Side-chain swaps in a minibinder against a glutamate ligase domain-containing protein

The target is a glutamate ligase domain-containing protein from Lactobacillaceae, possibly a single domain of it: TGVKHRIQYLETIDGRRVYNDSKATNVEAATVALNAFDQPIVWLAGGLDRGLPMDALTPLVKKHVKSMVVFGQTAPLMAKIAKDAGVPVQTTENVMTAVPLAYEVSRPGDVILLSPAAASWDQYPNFEVRGDDFIKAVNQLKATVESGDK

The starting design is a 66-residue minibinder: DERALRELKREFAAIRGVVPPEHSERKVEKLMRFLRLRREYRRTGVLDEAEVKSVRRALREIAREQ

The two are predicted to dock like this:
Amino acid sequence: TGVKHRIQYLETIDGRRVYNDSKATNVEAATVALNAFDQPIVWLAGGLDRGLPMDALTPLVKKHVKSMVVFGQTAPLMAKIAKDAGVPVQTTENVMTAVPLAYEVSRPGDVILLSPAAASWDQYPNFEVRGDDFIKAVNQLKATVESGDK
Amino acid sequence: DERALRELKREFAAIRGVVPPEHSERKVEKLMRFLRLRREYRRTGVLDEAEVKSVRRALREIAREQ
């Protein structure tokens, strides 16, 4: 399964591959993750706003991202990036509510990626807790979406 | 019966982005109910039509409040 919280494959849910990159606490780390896939990305992002510009992400979003679900203090900034890139965006409360929303806008073959590009301290004590909440939400979604067939 | 589920899925898509972030839990709750409904239909072949009506009504209420 690889390194926990670092572009960590979790599950394939109804044909969507789901990756946990909660360790991406800055733009540089998220850039690596956004460039890691050939498939369209449904991107979950957000966290602590430190007043740093993030508009360098706009071309990457335009190139790789089909839809964004954003949260945390950076959500307004990330929503502007999505708008500038021409990509649909939804704002939500946290990483756990982001998971079902991401699934709803995805299709089989898409990648669902948590790569926040921000520290977690606005909502969580650390990125590990954020990542564990994401894993919990992903497990719950899988159980809810799949019939449990062998 | 699959038609009812497809129509309900389209109603979720129609309210995408209209729910304020602090109320997204309502949309998520109804989405999870829809997904459970679909899973149970896939398992049993039986659609809980009362639950379909309940989820649809709730989505329409969310849409009207925006």
């Amino acid at each position: 399964t690889g390194v926990k919280h670092r572009i960590q494959y979790l599950e394939t849910i109804d044909g969507r591959r789901v990756y946990n990159d909660s360790k991406a606490t800055n733009v540089e780390a998220a850039t690596v993750a956004l460039n890691a896939f050939d498939q369209p990305i449904v991107w979950l992002a957000g966290g602590l706003d430190r007043g740093l510009p993030m508009d360098a992400l706009t071309p990457l979003v335009k190139k790789h991202v089909k839809s964004m679900v954003v949260f945390g203090q950076t959500a307004p900034l990330m929503a502007k990036i999505a708008k500038d890139a021409g990509v649909p965006v939804q704002t939500t409360e946290n990483v756990m509510t982001a998971v079902p929303l991401a699934y709803e806008v995805s299709r089989p073959g898409d990648v669902i990626l948590l790569s926040p590009a921000a520290a977690s301290w606005d909502q969580y004590p650390n990125f590990e807790v954020r990542g564990d909440d994401f894993i919990k939400a992903v497990n719950q979604l899988k159980a809810t979406v799949e019939s449990g067939d062998k | 019966d699959e038609r009812a589920l497809r129509e309900l899925k389209r109603e979720f898509a129609a309210i995408r982005g209209v729910v304020p972030p602090e109320h997204s839990e309502r949309k998520v709750e109804k989405l999870m109910r829809f997904l459970r409904l679909r899973r149970e239909y896939r398992r049993t072949g039986v659609l809980d039509e009362a639950e379909v009506k309940s989820v649809r009504r709730a989505l329409r209420e969310i849409a009207r409040e925006q």

The site centres on two target helices, one carrying Thr97, Pro100, Leu101, Tyr103 and Glu104, the other Leu141, Thr144 and Val145. It is flanked by a polar stretch from Gln90 to Glu93 and by loops bearing Asp14 and Ser147. The binder lays its second helix across this surface, while its first helix contributes Arg16.

All structures and changes in binding described here come from computation, with nothing measured. Each candidate is built on the running best and compared with it, and every swap is in the binder.

Candidate 1, K27Y, is predicted to stabilize the complex greatly. Lys27, on the binder's second helix, hydrogen-bonds to target Gln90 and rests against Leu101. Tyrosine keeps the Leu101 contact and trades Gln90 for target Glu104, which it both lies against and hydrogen-bonds to. The ring plausibly covers the leucine better than a flexible lysine does, while the hydroxyl suits the nearby carboxylate. Binder Arg38 loses its links to target Asp14 and Tyr103, but binder Met32 now reaches target Leu141. K27Y is carried forward.

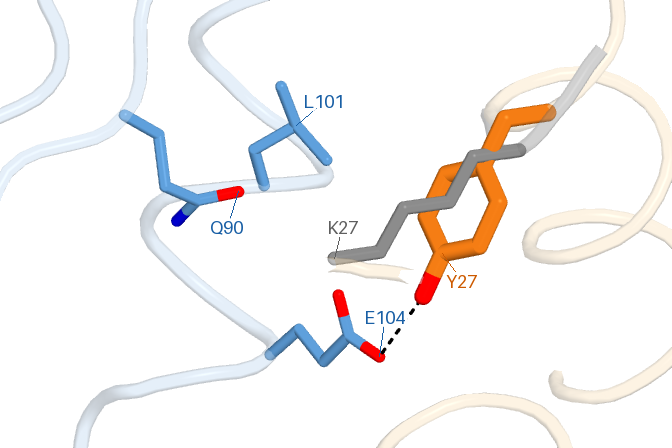
K27Y beside target Gln90, Leu101 and Glu104, with the old side chain in gray, the new one in orange and target residues in blue. Here and below, any dashes link polar atoms that lie close in one sampled model; some don't hold up in repeat predictions, and the text doesn't count them.

With P21E in candidate 2, predicted binding is weaker. Binder Pro21, early in the second helix, touches target Thr91 and Thr92, and glutamate keeps both and adds Glu93. That extra contact brings two acids together, so repulsion may be the cost, as may the loss of proline's rigidity. Pro21 stays.

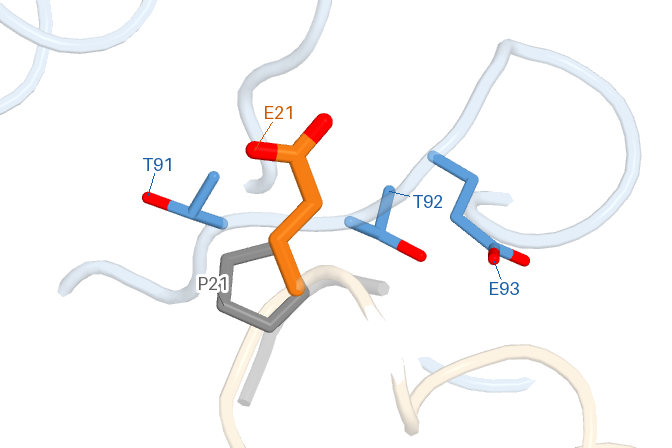
P21E with target Thr91, Thr92 and Glu93.

Candidate 3 combines L31Y and R43E and is expected to be a stronger binder. Binder Leu31 meets target Pro100 and Glu104, whereas the tyrosine meets only Glu104. Farther along the helix, binder Arg43 has no lasting partner, and the glutamate replacing it settles against target Ser147. Binder Ser24 also gains a hydrogen bond to target Glu93. Neither swap can be credited alone, and both enter the running best.

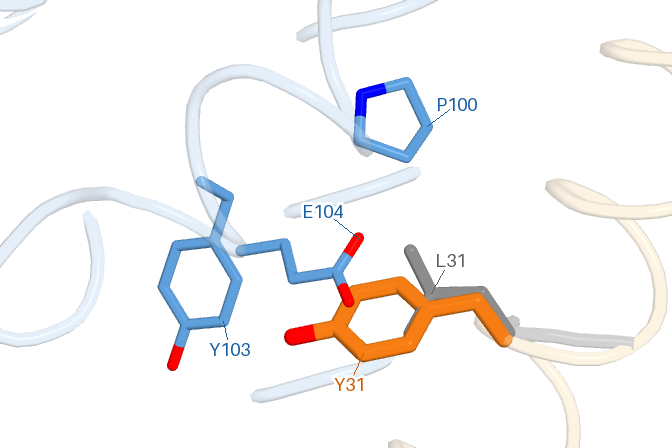
L31Y with target Pro100, Tyr103 and Glu104.

Candidate 4, K30L with Y31R, underperforms by a wide margin in silico. Beforehand, binder Lys30 makes no consistent contact and binder Tyr31 lies against target Glu104. The variant cannot be placed reliably, so its contacts are unknown. Position 31 is the likelier cause because it faces the target, and a nearby acid is evidently no guarantee that arginine will help. Both swaps are dropped.

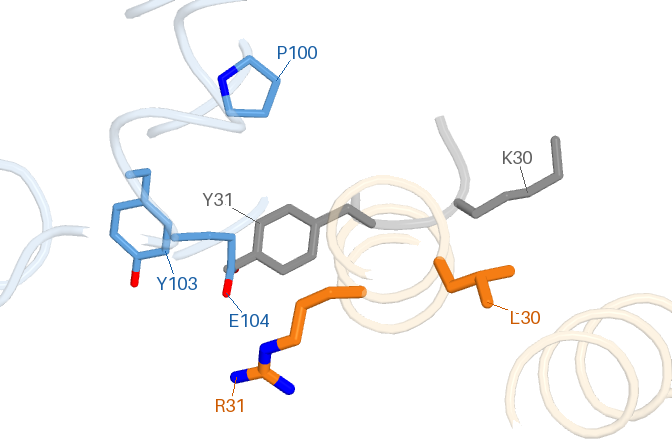
Y31R and K30L with target Pro100, Tyr103 and Glu104.

L35Q, the only swap in candidate 5, is predicted to destabilize the complex severely. Binder Leu35 sits against target Tyr103 and Val145, bridging the two helices of the site. With glutamine, no dependable binding arrangement emerges. The side chains are similar in size, which suggests that the trouble is a polar amide on a nonpolar patch. The leucine is retained.

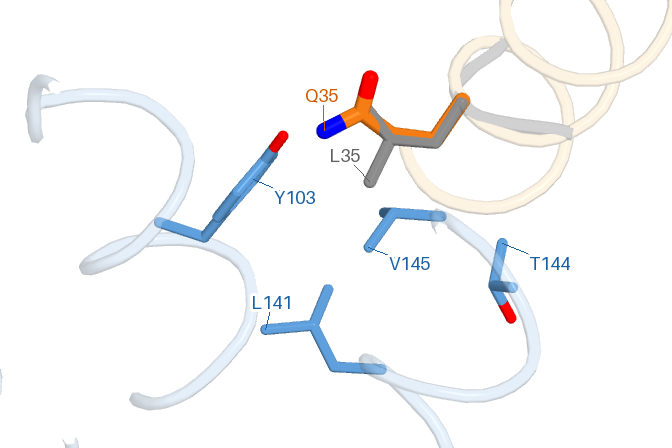
L35Q laid onto the earlier design's pose, with target Tyr103, Leu141, Thr144 and Val145.

Candidate 6 pairs R16N with Y27W and is expected to be a much weaker binder. In the running best, Arg16 forms a salt bridge with target Glu104 and touches Gln90 and Val105, while binder Tyr27 engages target Leu101 and Glu104. After the swaps the binder shifts: its Asn16 hydrogen-bonds to target Thr92, its Trp27 lands on target Thr97, and its Ser24 lets go of Thr92. Binder Lys9 takes up a salt bridge to target Glu104, apparently a poor substitute. Either swap could drive the shift, and neither is kept.

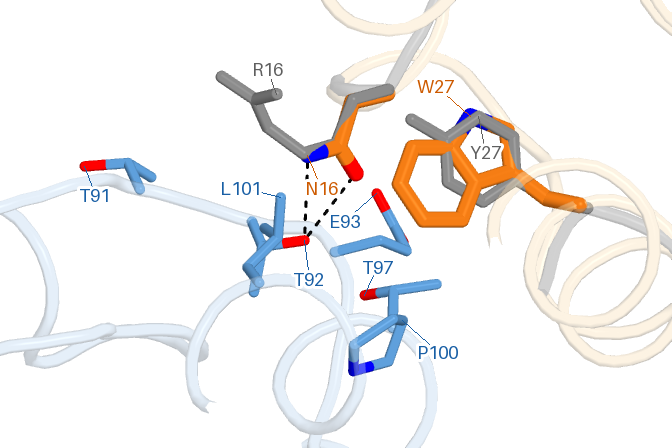
R16N and Y27W, with the old binder laid onto the new pose, near target Thr92, Thr97, Pro100 and Leu101.

In candidate 7, E25K and V28A leave predicted binding about the same. Lysine removes the like-charge pairing of binder Glu25 with target Glu93, but hydrogen bonds to Glu93 from binder positions 24 and 25 disappear too. Binder Val28 touches target Thr97, Pro100 and Leu101, of which alanine reaches only Leu101. Relief of repulsion may offset the lost contacts, or both swaps may matter little. The running best is unchanged.

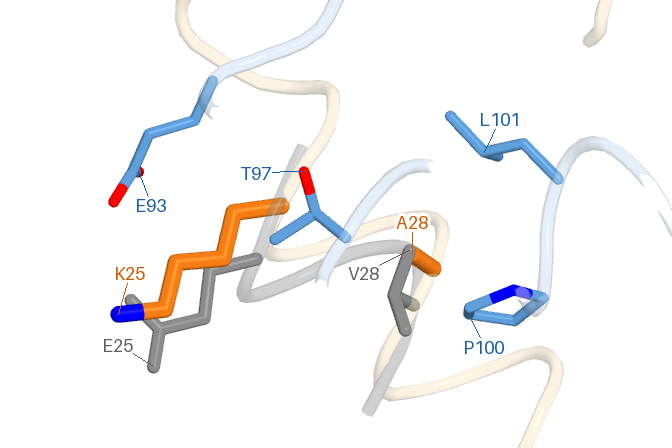
V28A and E25K with target Glu93, Thr97, Pro100 and Leu101.

Candidate 8 brings E25A and R39T, which together are expected to enhance affinity. Binder Ala25 sheds the negative charge beside target Glu93 and the contact with Thr97, while keeping its backbone hydrogen bond to Glu93. Binder Arg39 hydrogen-bonds to the backbone of target Thr144 and leans on Val145 and Glu146; the shorter threonine bonds to the backbones of both Thr144 and Val145. Binder Arg16 also gains hydrogen bonds to target Gln90 and the Leu101 backbone. Less repulsion and a better polar fit at the end of the target helix are both plausible reasons. Both swaps are carried forward.

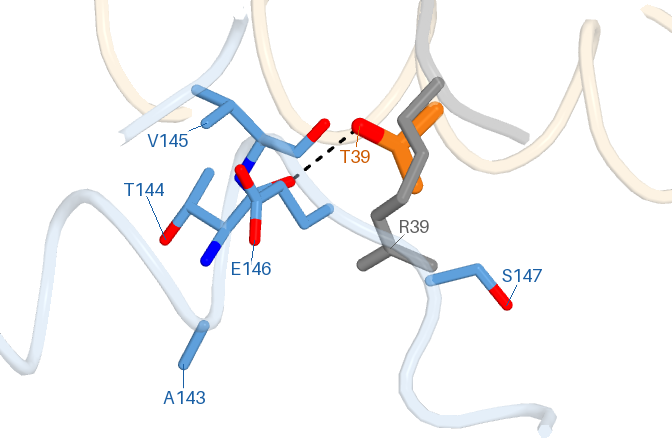
R39T with the target stretch from Ala143 to Ser147.

Predicted binding is weaker for candidate 9, R16A with E43Q. Alanine only grazes target Gln90 and Glu104, giving up the arginine's salt bridge, hydrogen bonds and contact with Leu101. Binder Gln43 remains against target Ser147 but lacks the glutamate's hydrogen bond. Both ends of the interface lose something, so the cost cannot be assigned to one swap, and the pair is set aside.

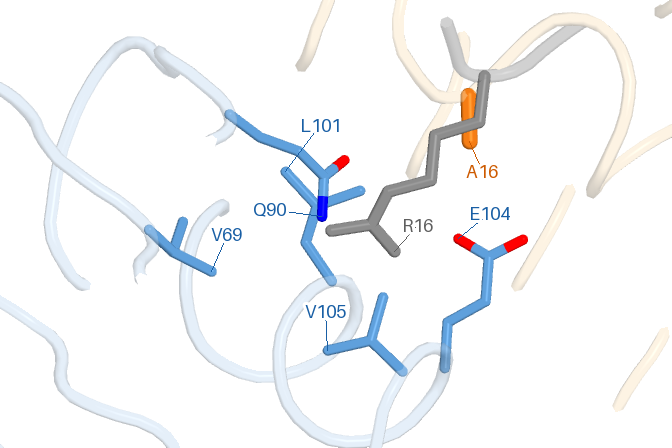
R16A with target Val69, Gln90, Leu101, Glu104 and Val105.

Y31F and L35Q make up candidate 10, which underperforms in silico. Binder Tyr31 by now touches target Tyr103 as well as Glu104, and phenylalanine keeps both and adds Pro100. Binder Gln35 holds on to target Val145 but loses Tyr103, and binder Arg38 loses its re-formed links to target Asp14 and Tyr103. The result agrees with the earlier cost of L35Q. The drop is smaller here, but the running best has changed too, so Y31F cannot be credited with softening it. Neither swap is adopted.

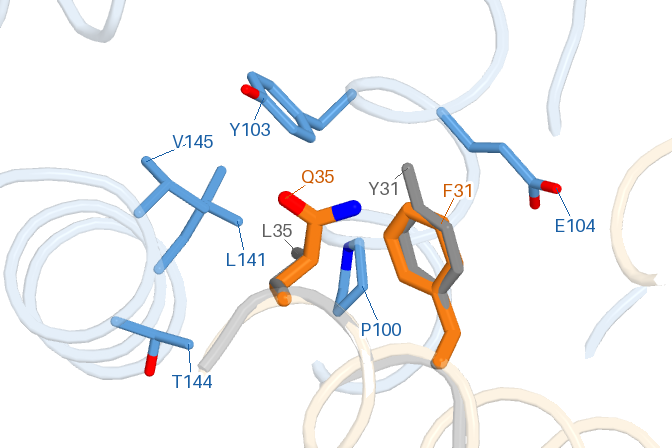
Y31F and L35Q with target Pro100, Tyr103, Glu104 and Val145.

Candidate 11, R16F with M32T, is expected to reduce affinity sharply. Its position on the target is too uncertain to read contacts from. Phenylalanine cannot reproduce the polar bonds of binder Arg16, and threonine is probably too short to span target Pro100, Leu141 and Thr144 as binder Met32 does. Either loss could matter, and the running best stands.

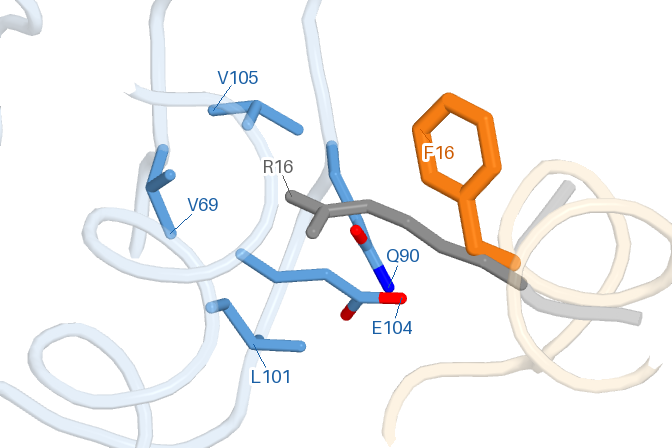
R16F laid onto the earlier design's pose, with target Gln90, Leu101, Glu104 and Val105.

For candidate 12, A13Y with M32N, predicted binding is far weaker. Binder Ala13, on the first helix, only brushes target Glu104, whereas binder Met32 is well seated on the target. The variant yields no trustworthy model of the complex. A short polar asparagine seems ill suited to the methionine's largely nonpolar surroundings, though the new tyrosine could also crowd the interface. Both swaps are discarded.

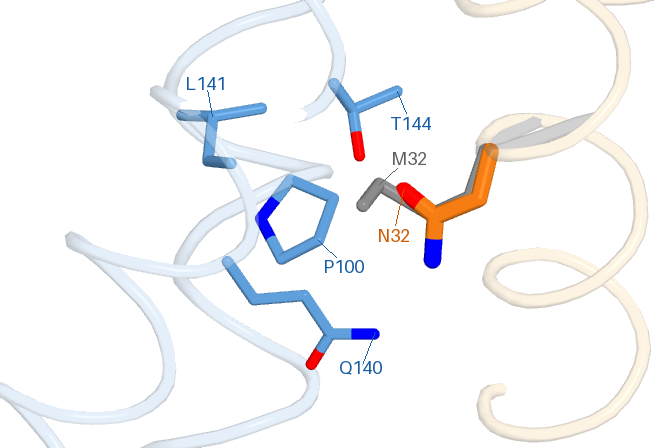
M32N laid onto the earlier design's pose, with target Pro100, Gln140, Leu141 and Thr144.

Candidate 13 introduces R16Y and S24Y and is predicted to destabilize the complex greatly. Binder Ser24 sits close against target Thr92, hydrogen-bonding to it and to Glu93, and a bulky ring may not fit there. The other swap removes the charge that binder Arg16 offers target Glu104. With no reliable placement, this candidate alone cannot separate the two effects. It is not carried forward.

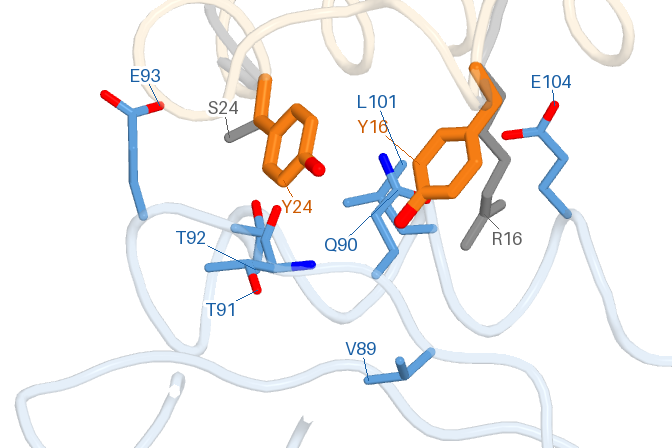
R16Y and S24Y laid onto the earlier design's pose, with target Gln90, Thr92, Glu93, Leu101 and Glu104.

With E22D and M32S, candidate 14 is expected to be a far weaker binder. No convincing bound geometry is found. Binder Glu22 has only a glancing contact with target Glu93, and aspartate preserves its charge. Suspicion therefore falls mainly on serine, which lacks the methionine's reach toward target Pro100, Leu141 and Thr144. The running best keeps both original residues.

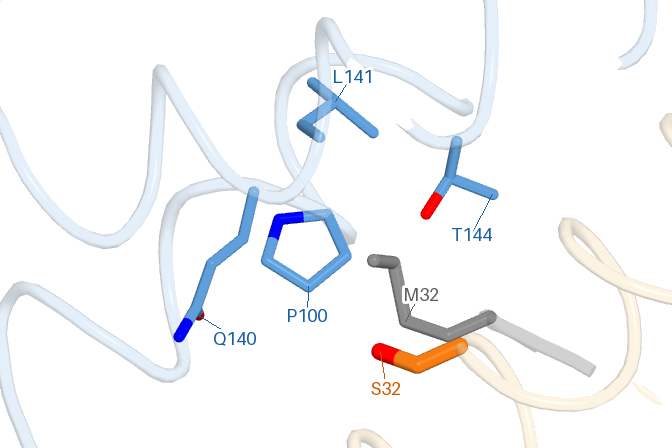
M32S with target Pro100, Gln140, Leu141 and Thr144.

Candidate 15, V28P with Y31H, underperforms heavily in silico, and its contacts cannot be assigned with confidence. Proline lacks a backbone NH and may distort the binder helix just where Val28 meets target Thr97, Pro100 and Leu101. Histidine offers target Tyr103 and Glu104 a smaller, more polar ring than tyrosine does. Neither swap is retained.

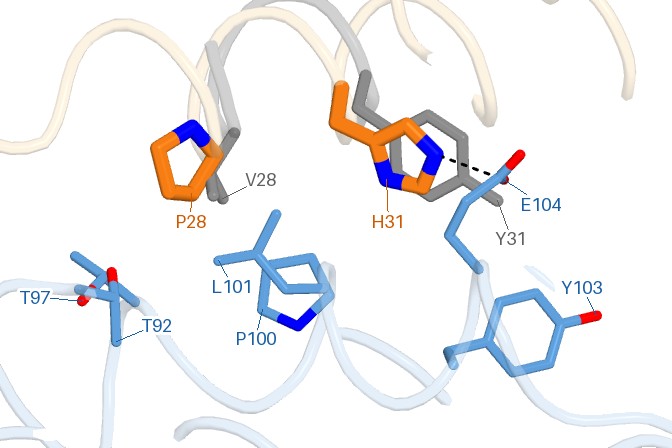
V28P and Y31H with target Thr97, Pro100, Leu101, Tyr103 and Glu104.

V28M and Y31H, in candidate 16, are expected to reduce affinity greatly. Again the binder finds no well-defined seat. Methionine suits helices but may be too long for the space that binder Val28 occupies. Because Y31H is shared with the previous candidate, histidine could also account for both results. The running best holds.

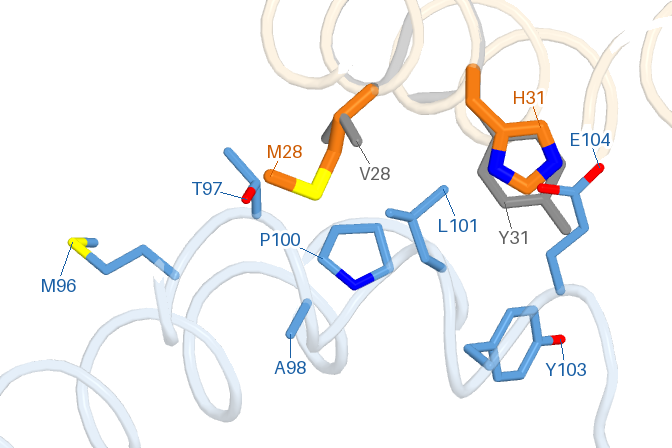
V28M and Y31H laid onto the earlier design's pose, with target Thr97, Pro100, Leu101, Tyr103 and Glu104.

Candidate 17 carries R16Y alone and performs about as well as the running best in silico. Tyrosine gives up the salt bridge to target Glu104 and the hydrogen bond to Gln90, yet it still lies against both, keeps the contact and backbone bond with Leu101, and adds Val105. The backbones of binder Gly17 and Val19 pick up target Gln90, while binder Ser24 and Ala25 lose hydrogen bonds to target Glu93. A positive charge at position 16 thus appears dispensable, which points to S24Y as the damaging swap in candidate 13. With no gain, Arg16 stays.

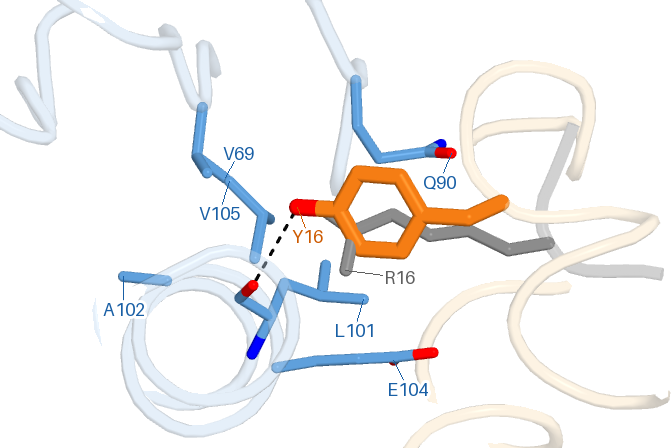
R16Y with target Gln90, Leu101, Glu104 and Val105.

Predicted binding is weaker with L35I, candidate 18. Isoleucine keeps target Val145 but exchanges Tyr103 for Thr144, and binder Arg16 loses its hold on target Leu101. The two side chains are equal in size and both nonpolar, so shape seems to matter: branching nearer the backbone may put the target's tyrosine out of reach. Leu35 remains in the binder.

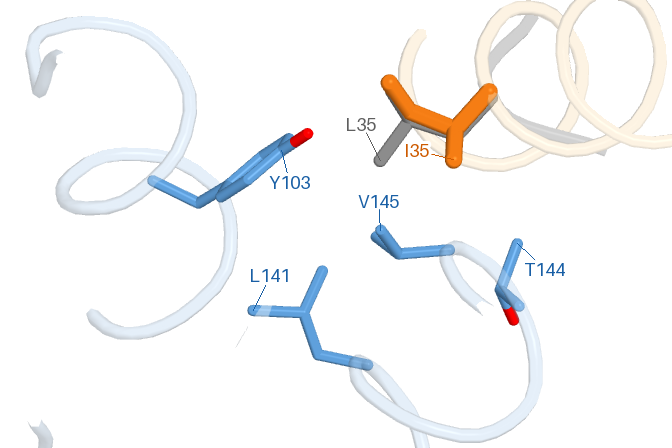
L35I with target Tyr103, Leu141, Thr144 and Val145.

Candidate 19 joins M32L to L35E and is predicted to destabilize the complex severely. The model gives no credible placement. A charged glutamate where binder Leu35 meets target Tyr103 and Val145 is a likely cause, in line with the glutamine results. Whether leucine could replace binder Met32 by itself remains open. Both swaps are rejected.

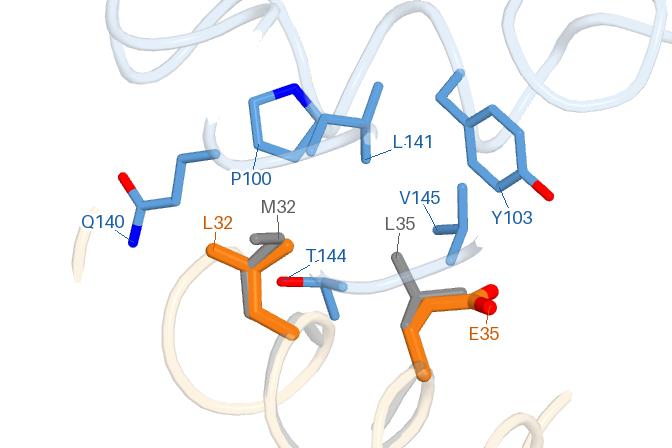
M32L and L35E laid onto the earlier design's pose, with target Pro100, Tyr103, Leu141, Thr144 and Val145.

The overall best is candidate 8, which carries K27Y, L31Y, R43E, E25A and R39T. Its interface is modelled with confidence, and it is expected to be a far stronger binder than the starting design.

Its sequence is: DERALRELKREFAAIRGVVPPEHSARYVEKYMRFLRLRTEYRETGVLDEAEVKSVRRALREIAREQ

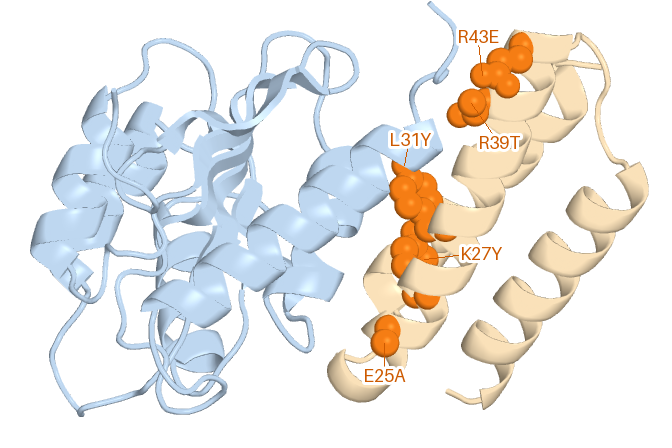
The whole final complex, with the target in pale blue, the binder in pale orange and the side chains that differ from the start as orange spheres.

Against this target, the predictions favor a helix with a nonpolar centre and polar contacts at either end. The clearest gain is tyrosine at binder position 27, covering target Leu101 and hydrogen-bonding to Glu104. The clearest residue to preserve is binder Leu35, against target Tyr103 and Val145, where even isoleucine costs something. Evidence from paired swaps also favors a compact residue such as valine at binder position 28, tyrosine at 31, and methionine at 32 to span target Pro100, Leu141 and Thr144.

Around that centre, the predictions favor a large hydrogen-bonding side chain at binder position 16, either arginine or tyrosine, along with proline at 21 and a small serine at 24 beside target Thr92 and Glu93. Binder Ala25, Thr39 and Glu43 each arrive as half of a favorable pair, so their separate worth is uncertain: the first removes an acid near target Glu93, and the others hydrogen-bond along target Thr144 to Ser147. Binder Arg38 links to target Asp14 and Tyr103, though a design can improve while losing those bonds. The changes to avoid, on these predictions, are polar or charged residues at binder position 35, short polar ones at 32, bulk at 24 and, more tentatively, histidine or arginine at 31 and added negative charge near target Glu93.